A minibinder against a heavy-metal-associated domain

The starting design was a helical minibinder of 92 residues, modelled against a heavy-metal-associated domain-containing protein from Betaproteobacteria. All structures and outcomes described here are a structural model's predictions, plausible but unverified by experiment.

Target sequence: MSAAEFTVQDMTCGHCVATITEAVKSVDPEGRCEIDLAAKRVRVETALSAERIASAITRAGFTPTPVGPA

Starting design: SERREMEETKKTIDEIKRIIEENEEYEDVVKDAKEILDNLEESFRRIFYGEGEEEAQLDEETRRERRRNFLRRAKGIKKEIEERIRRKKENQ

Folding the sequences together gives this model.
């Protein structure tokens, strides 16, 4: 299990946090999301690639930018 | 359709604006709601009108999913703002 981390500048409220969490769970039910709304940061512990996680967040209507190694 | 989704999303955003206008006495909620609304309108323009470069780089199926999910997001945001205002009225 590794971690993927993103900045999501268009995540503005609690509903956005819930939506991103659901999007990640839809592709990785075992994934664990840690979301910091104030910092606009999403960290996901997942067996999937960061690209797969980013794609799920993008399809949900947000704009993830990777933080650290791709 | 894309046109129906755009129209319904615009309607929801207009409803949020109206809610803010009708409840200006709840200053802390309204301040937060205005920031959320500004971001929502910017995202609406990117997703539905293609403003900026990022949307043009996405395939059509992804753009369709984003439009559907954005409408859901706008509706969820409206409900969240309504709930915050309701809680303020209960505390008066």
């Amino acid at each position: 299990m590794s971690a993927a981390e993103f900045t999501v500048q268009d995540m503005t409220c609690g509903h956005c946090v819930a939506t991103i969490t659901e999007a990640v769970k839809s592709v990785d039910p075992e994934g664990r999301c840690e979301i910091d709304l104030a910092a606009k940061r999403v960290r996901v512990e997942t067996a999937l690639s960061a690209e797969r996680i980013a794609s799920a967040i993008t399809r949900a209507g947000f704009t993830p930018t990777p933080v650290g190694p791709a | 359709s894309e046109r129906r989704e755009m129209e319904e999303t615009k309607k929801t955003i207009d409803e949020i604006k109206r809610i803010i206008e009708e409840n200006e006495e709840y200053e802390d909620v309204v301040k937060d709601a205005k920031e959320i609304l500004d971001n929502l309108e910017e995202s609406f323009r990117r997703i539905f009108y293609g403003e900026g470069e990022e949307e043009a780089q996405l395939d059509e199926e992804t753009r369709r999913e984003r439009r559907r999910n954005f409408l859901r997001r706008a509706k969820g945001i409206k409900k969240e703002i309504e709930e915050r205002i309701r809680r303020k009225k209960e505390n008066q």

The binder sat on the target mainly through its second and fourth helices. From helix 2, N39 and R46 reached the target loop holding D10 and T12. Along helix 4, E65, R66, N69 and R73 met the target's stretch from T58 to F62, where a helix runs into a loop, while I77 and E80 lay against target C13. Binder L58, in a loop, rested on target T58. Each round mutated the current lead, the best design up to that point.

Round 1 combined I36Q/R84I. Binder I36, in helix 2, had grazed target T12 and C13, and R84, in helix 4, had grazed C13. With both mutations in place, predicted binding was far weaker than for the starting design. The model could not place the variant reliably. Losing a hydrophobic side chain at 36 may have disturbed the binder's own packing, but neither mutation was tested alone.

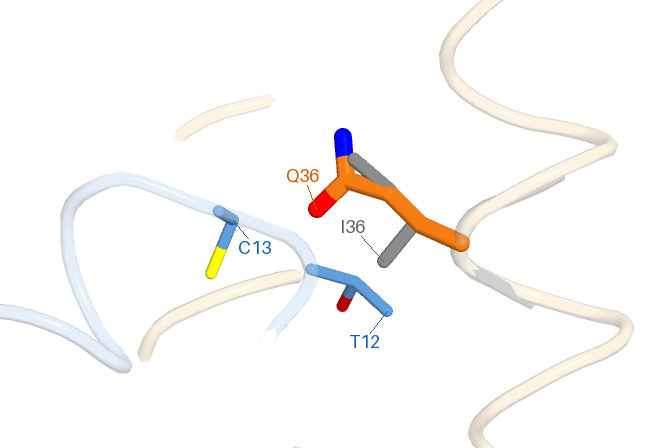
Binder mutation I36Q near target T12 and C13, with the old side chain gray, the new one orange and target residues blue. In every panel, a dashed line is a polar contact in that particular model; only those that persist from model to model count as bonds in the text.

Round 2 tried N39H in helix 2, where the asparagine had packed against target D10 and T12. The binder bearing N39H was predicted to engage the target far less tightly than the current lead. No dependable binding geometry emerged. A histidine ring is larger and more rigid than an amide, and probably fitted poorly against this loop.

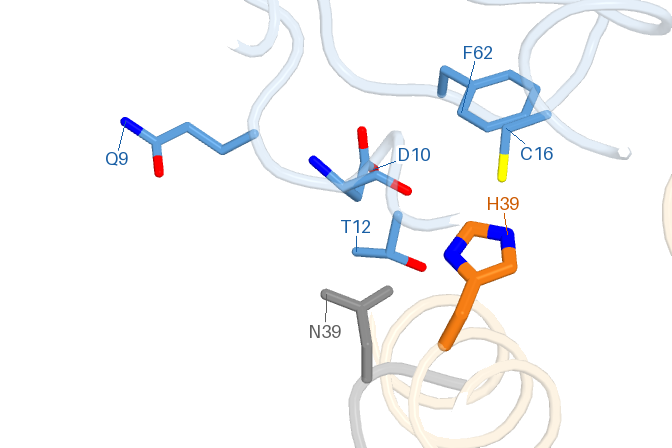
Binder mutation N39H with target Q9, D10, T12, C16 and F62.

Round 3 made R66N in helix 4. The arginine had hydrogen-bonded to the backbone of target T58 and F62 and lain against T58, R59 and G61. Once R66N was made, the modelled interaction was severely undermined, leaving the binder's position uncertain. Backbone carbonyls exposed at the end of a helix suit arginine's charged hydrogen-bond donors, and asparagine was probably too short to take over.

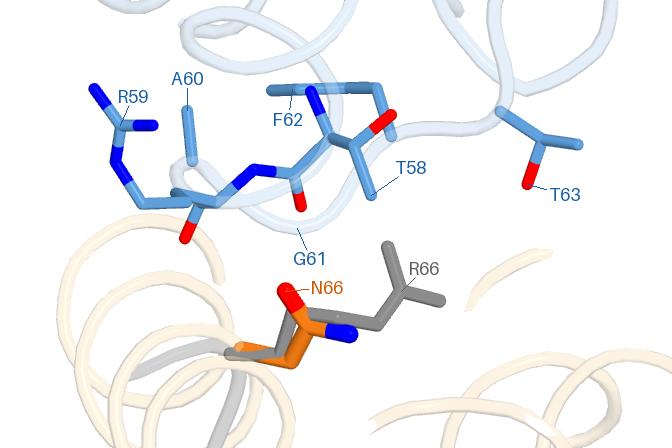
Binder mutation R66N, overlaid on the earlier design's pose, with target T58 through T63.

Round 4 introduced R73L in helix 4, where the arginine had hydrogen-bonded to the backbone of target G61 and touched F62. The prediction was that R73L would make binding stronger. The leucine gave up the hydrogen bond, kept the contact with F62 and also reached target T19. An aromatic ring and a threonine methyl group offer a nonpolar surface, which likely suited leucine better than a charged side chain. This variant became the current lead.

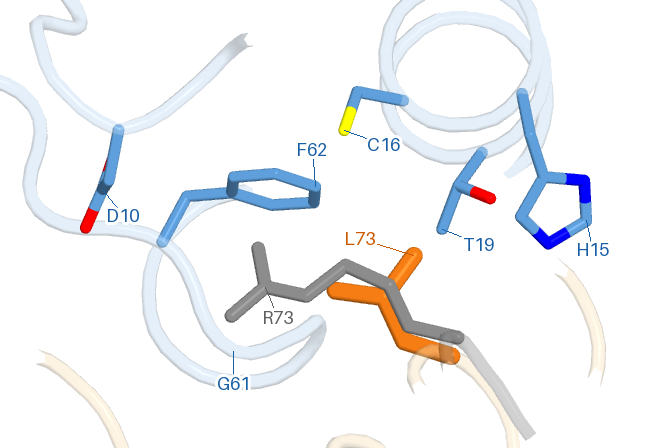
Binder mutation R73L with target residues including T19, G61 and F62.

Round 5 tested K34R, at a helix 2 position with no lasting target contact. In sum, predicted binding moved neither clearly up nor down. The arginine also stayed off the target, as might be expected of a like-charged swap outside the interface. The current lead kept K34.

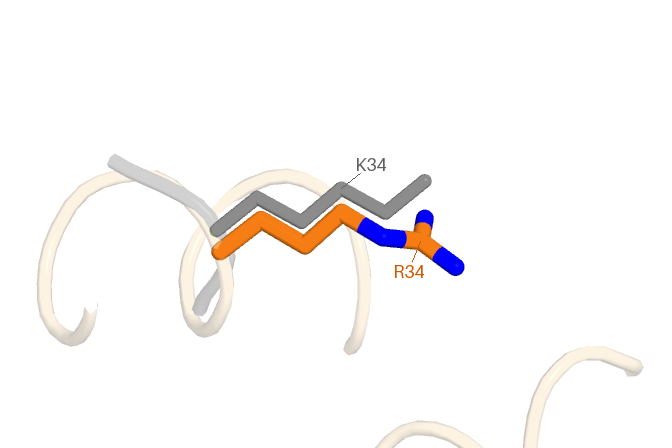
Binder mutation K34R, with no target residue near enough to draw.

Round 6 paired N69D/L73G in helix 4. Binder N69 had hydrogen-bonded to the backbone of target R59 and touched A60, while L73 had covered target T19 and F62. Relative to the current lead, the pair made the computed interaction far weaker, and no convincing complex formed. Aspartate lacks asparagine's side-chain donor, and glycine both removes nonpolar surface and tends to destabilize helices. Either could have been responsible.

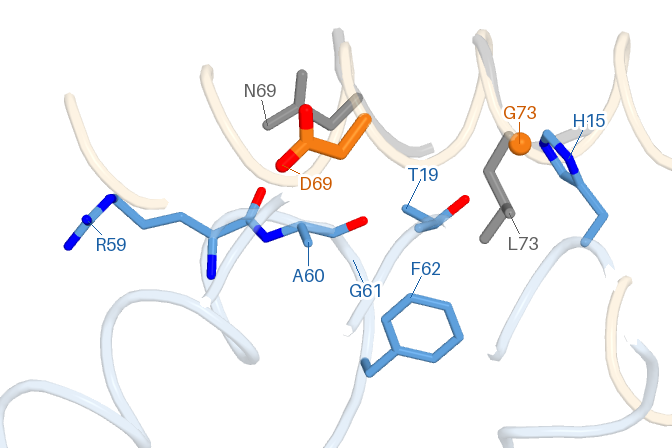
Binder mutations N69D/L73G, overlaid on the earlier design's pose, with target H15, T19 and R59 through F62.

Round 7 made R66I/E80D. Binder R66 had held the target backbone at T58 and F62, and E80, farther along helix 4, had touched target C13 and hydrogen-bonded to the backbone of H15. With these mutations in place, binding was predicted to be much weaker than for the current lead. The new contacts could not be assigned. Both side chains became shorter, so lost reach was a plausible cause at either site.

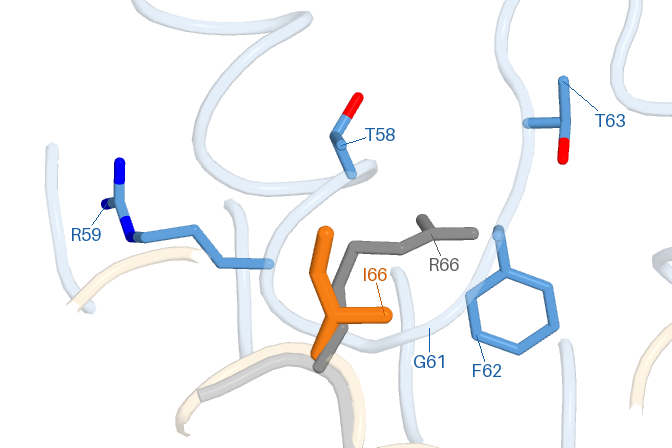
Binder mutation R66I, overlaid on the earlier design's pose, with target T58, R59, G61, F62 and T63.

Round 8 tried E65K in helix 4, where the glutamate had lain against target R59 and formed a salt bridge with it. The binder bearing E65K was expected to engage the target far less tightly than the current lead. The model found no trustworthy placement. Reversing the charge probably turned attraction to R59 into repulsion.

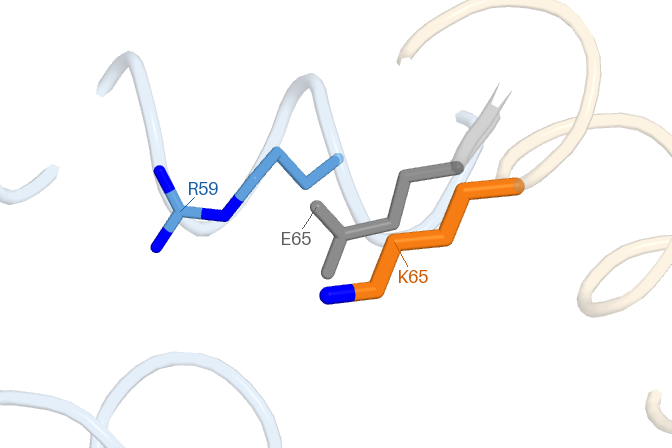
Binder mutation E65K beside target R59.

Round 9 tested R66A, at the arginine that had spanned the target backbone from T58 to F62. Once R66A was made, the predicted interaction was badly undermined, with no settled binding geometry. Alanine is favorable in helices and unlikely to clash, so the result pointed to the loss of the arginine's own contacts.

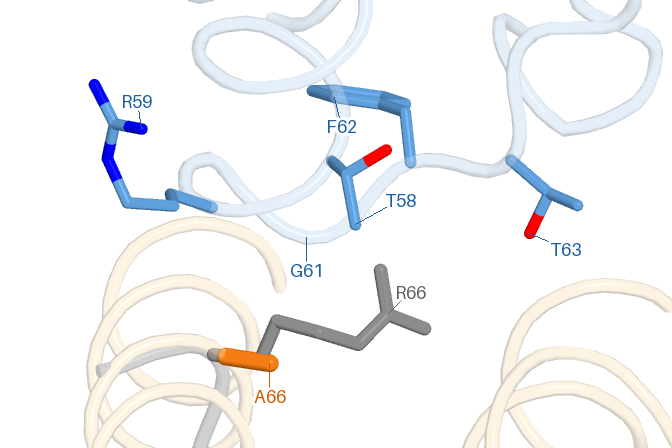
Binder mutation R66A, overlaid on the earlier design's pose, with target T58, R59, G61, F62 and T63.

Round 10 combined I77Y/E80M in helix 4. Both original residues had rested on target C13, and E80 had also bonded to the backbone of target H15. On this prediction, the pair would make binding far weaker. The variant could not be positioned with confidence. Tyrosine may have crowded the C13 loop, or methionine may have failed to replace the glutamate's hydrogen bond.

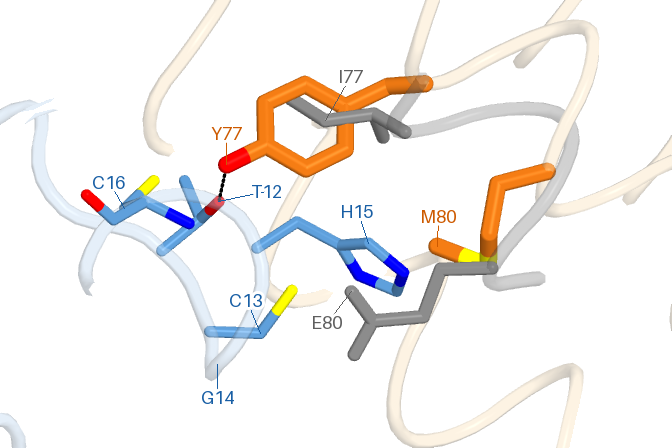
Binder mutations I77Y/E80M with target T12 through C16.

Round 11 introduced E65Y/R66T, at the neighbors that had supplied the salt bridge to target R59 and the hydrogen bonds to target T58 and F62. The direction of predicted binding was steeply downward, and the arrangement of the complex was unresolved. Tyrosine lacks glutamate's charge and threonine lacks arginine's reach. The result fitted the earlier rounds at both positions without separating their effects.

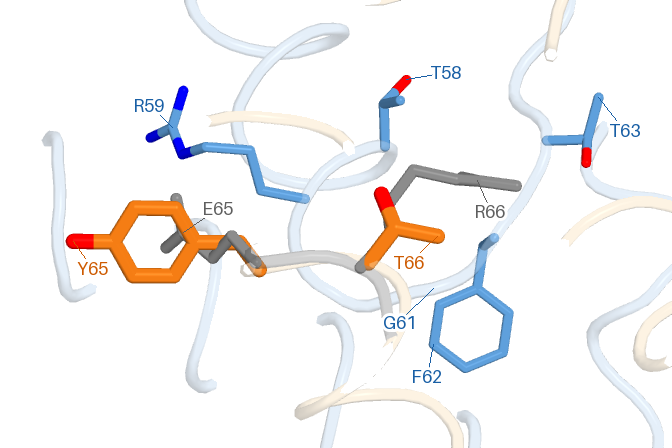
Binder mutations E65Y/R66T, overlaid on the earlier design's pose, with target T58, R59, G61, F62 and T63.

Round 12 made E42R/Q57R, in helices 2 and 3 respectively, where neither residue had touched the target consistently. Relative to the current lead, the pair made the modelled interaction stronger. Neither arginine formed a steady target contact, and binder I77 ceased to pack against target C13, so the contacts did not explain the gain. A shift in overall charge or in the binder's own conformation was possible. Both mutations joined R73L in the current lead.

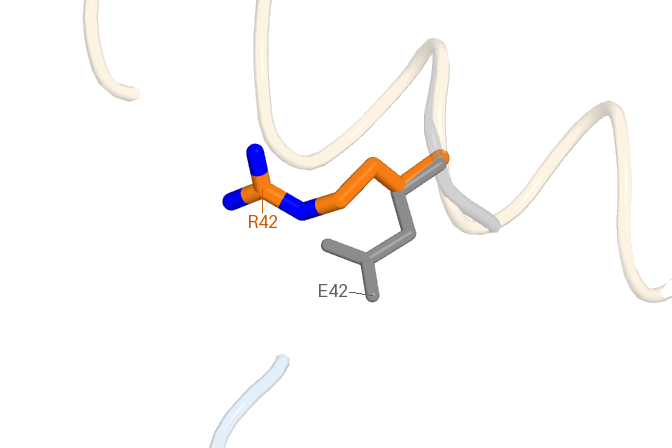
Binder mutation E42R, with no target residue near enough to draw.

Round 13 tried R42E/L73I. Binder R42 had stayed off the target, while L73 had lain on target T19 and F62. With R42E/L73I in place, predicted binding was weaker than for the current lead. The isoleucine kept F62 but lost T19. Elsewhere, binder I36 settled against target T12, and binder N39 lost a hydrogen bond that it made to the backbone of target D10 in the current lead. Poorer packing at 73 was a possible cause, though this round alone could not separate it from the charge reversal.

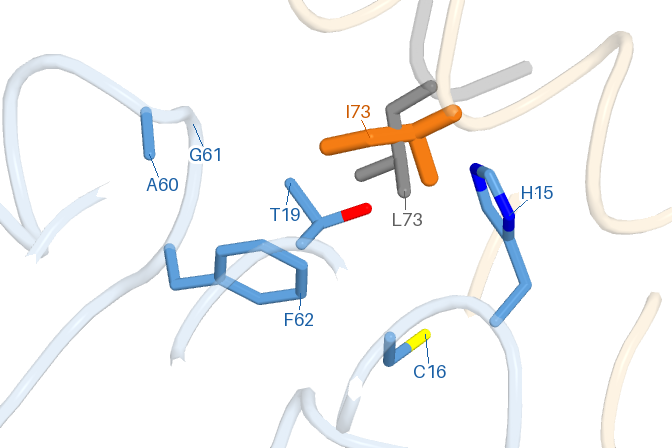
Binder mutation L73I with target H15, C16, T19 and A60 through F62.

Round 14 paired N69Q/R84K in helix 4. Binder N69 had bonded to the backbone of target R59 and touched A60, whereas R84 had only brushed target C13. The binder bearing both mutations was predicted to engage the target far less tightly than the current lead, and had no reliable placement. Glutamine's extra methylene may have pushed the amide out of hydrogen-bonding position, although a contribution from R84K could not be excluded.

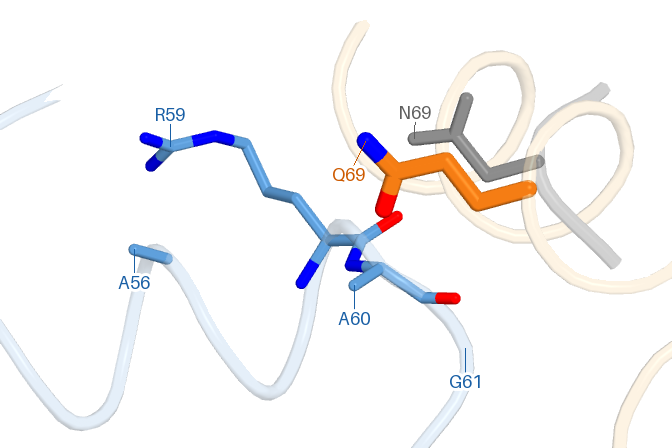
Binder mutation N69Q, overlaid on the earlier design's pose, with target A56, R59, A60 and G61.

Round 15 tested R72K in helix 4, where the arginine had skimmed target H15. Once R72K was made, the computed interaction was preserved at about the level of the current lead. The lysine touched H15 just as lightly, and binder I36 gained a contact with target T12. This peripheral position seemed to accept either positive residue. The mutation was not carried forward.

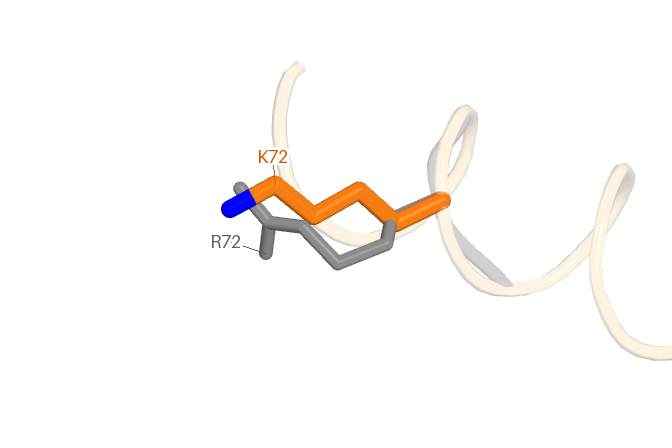
Binder mutation R72K, with no target residue near enough to draw.

Round 16 made L73I alone, at the leucine that had contacted target T19 and F62. The prediction was that L73I would make binding weaker. Again the isoleucine touched only F62, and binder N39 lost its hydrogen bond to target D10. L73I was thus enough to produce a setback like that of round 13. Isoleucine branches closer to the backbone than leucine, and that shape probably kept it from spanning both target residues.

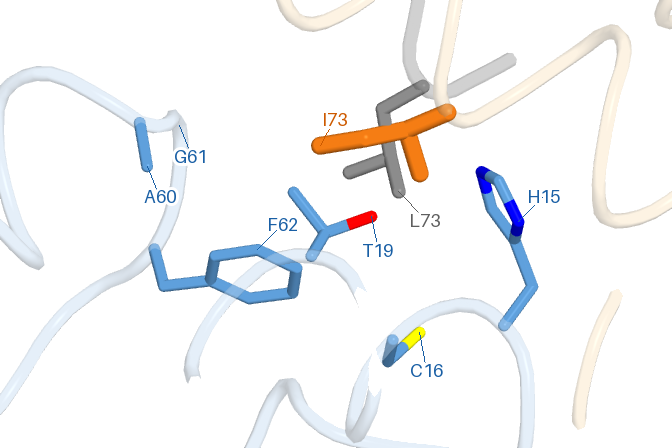
Binder mutation L73I with target residues including H15, T19 and F62.

Round 17 introduced G76K in helix 4, where the glycine had made only glancing contact with target H15. In sum, predicted binding moved sharply downward, and no credible bound arrangement was found. The absence of a side chain may have been what let the helix approach H15, with too little room there for lysine.

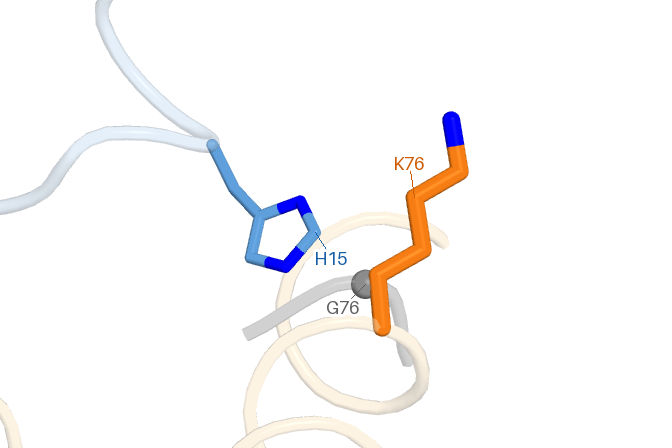
Binder mutation G76K beside target H15.

Round 18 tried L73R, putting the starting residue back in place of the leucine on target T19 and F62. Relative to the current lead, L73R made the predicted interaction far weaker. The arginine touched F62 but not T19. Binder N39 also lost its hydrogen bond to target D10, and binder E80 its packing against target C13. This agreed with round 4 and suggested that position 73 affected how the whole binder was seated.

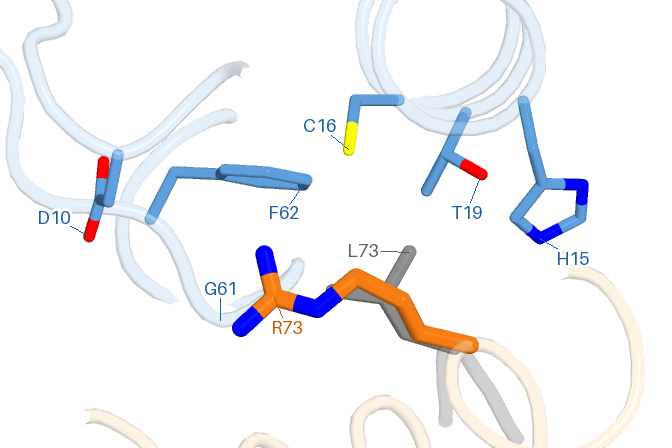
Binder mutation L73R with target D10, H15, C16, T19, G61 and F62.

The best design overall was the lead from round 12, carrying E42R/Q57R/R73L. It was predicted to bind far better than the starting design, and its interface was modelled with confidence.

Final design: SERREMEETKKTIDEIKRIIEENEEYEDVVKDAKEILDNLERSFRRIFYGEGEEEARLDEETRRERRRNFLRLAKGIKKEIEERIRRKKENQ

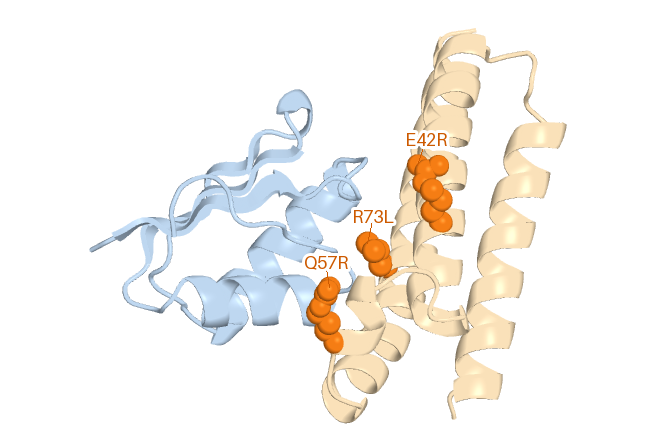
The whole final complex, with the target pale blue, the binder pale orange and the side chains changed by E42R/Q57R/R73L as orange spheres.

The predictions favored a binder that met the end of the target helix around T58 to A60 with well-placed polar groups: a long hydrogen-bond donor in R66, a short amide in N69, and a negative charge in E65 opposite target R59. Binder L58 added packing against target T58. At binder position 73 they favored leucine, which spanned target T19 and F62, over isoleucine or arginine. On the other side of the site, the best design kept a compact N39 against target D10 and T12, R46 in a salt bridge with D10, and E80 at target C13 and the H15 backbone. Binder R46 and L58 were never varied, and N69 and E80 changed only alongside other residues, so their requirements were less certain.

Away from the contacts, the predictions favored arginines at binder positions 42 and 57, introduced as a pair, and were indifferent between lysine and arginine at 34 and 72. They argued against shortening R66, reversing the charge of E65, putting histidine at 39, or placing a long side chain such as lysine at 76, where glycine appeared to leave room for target H15.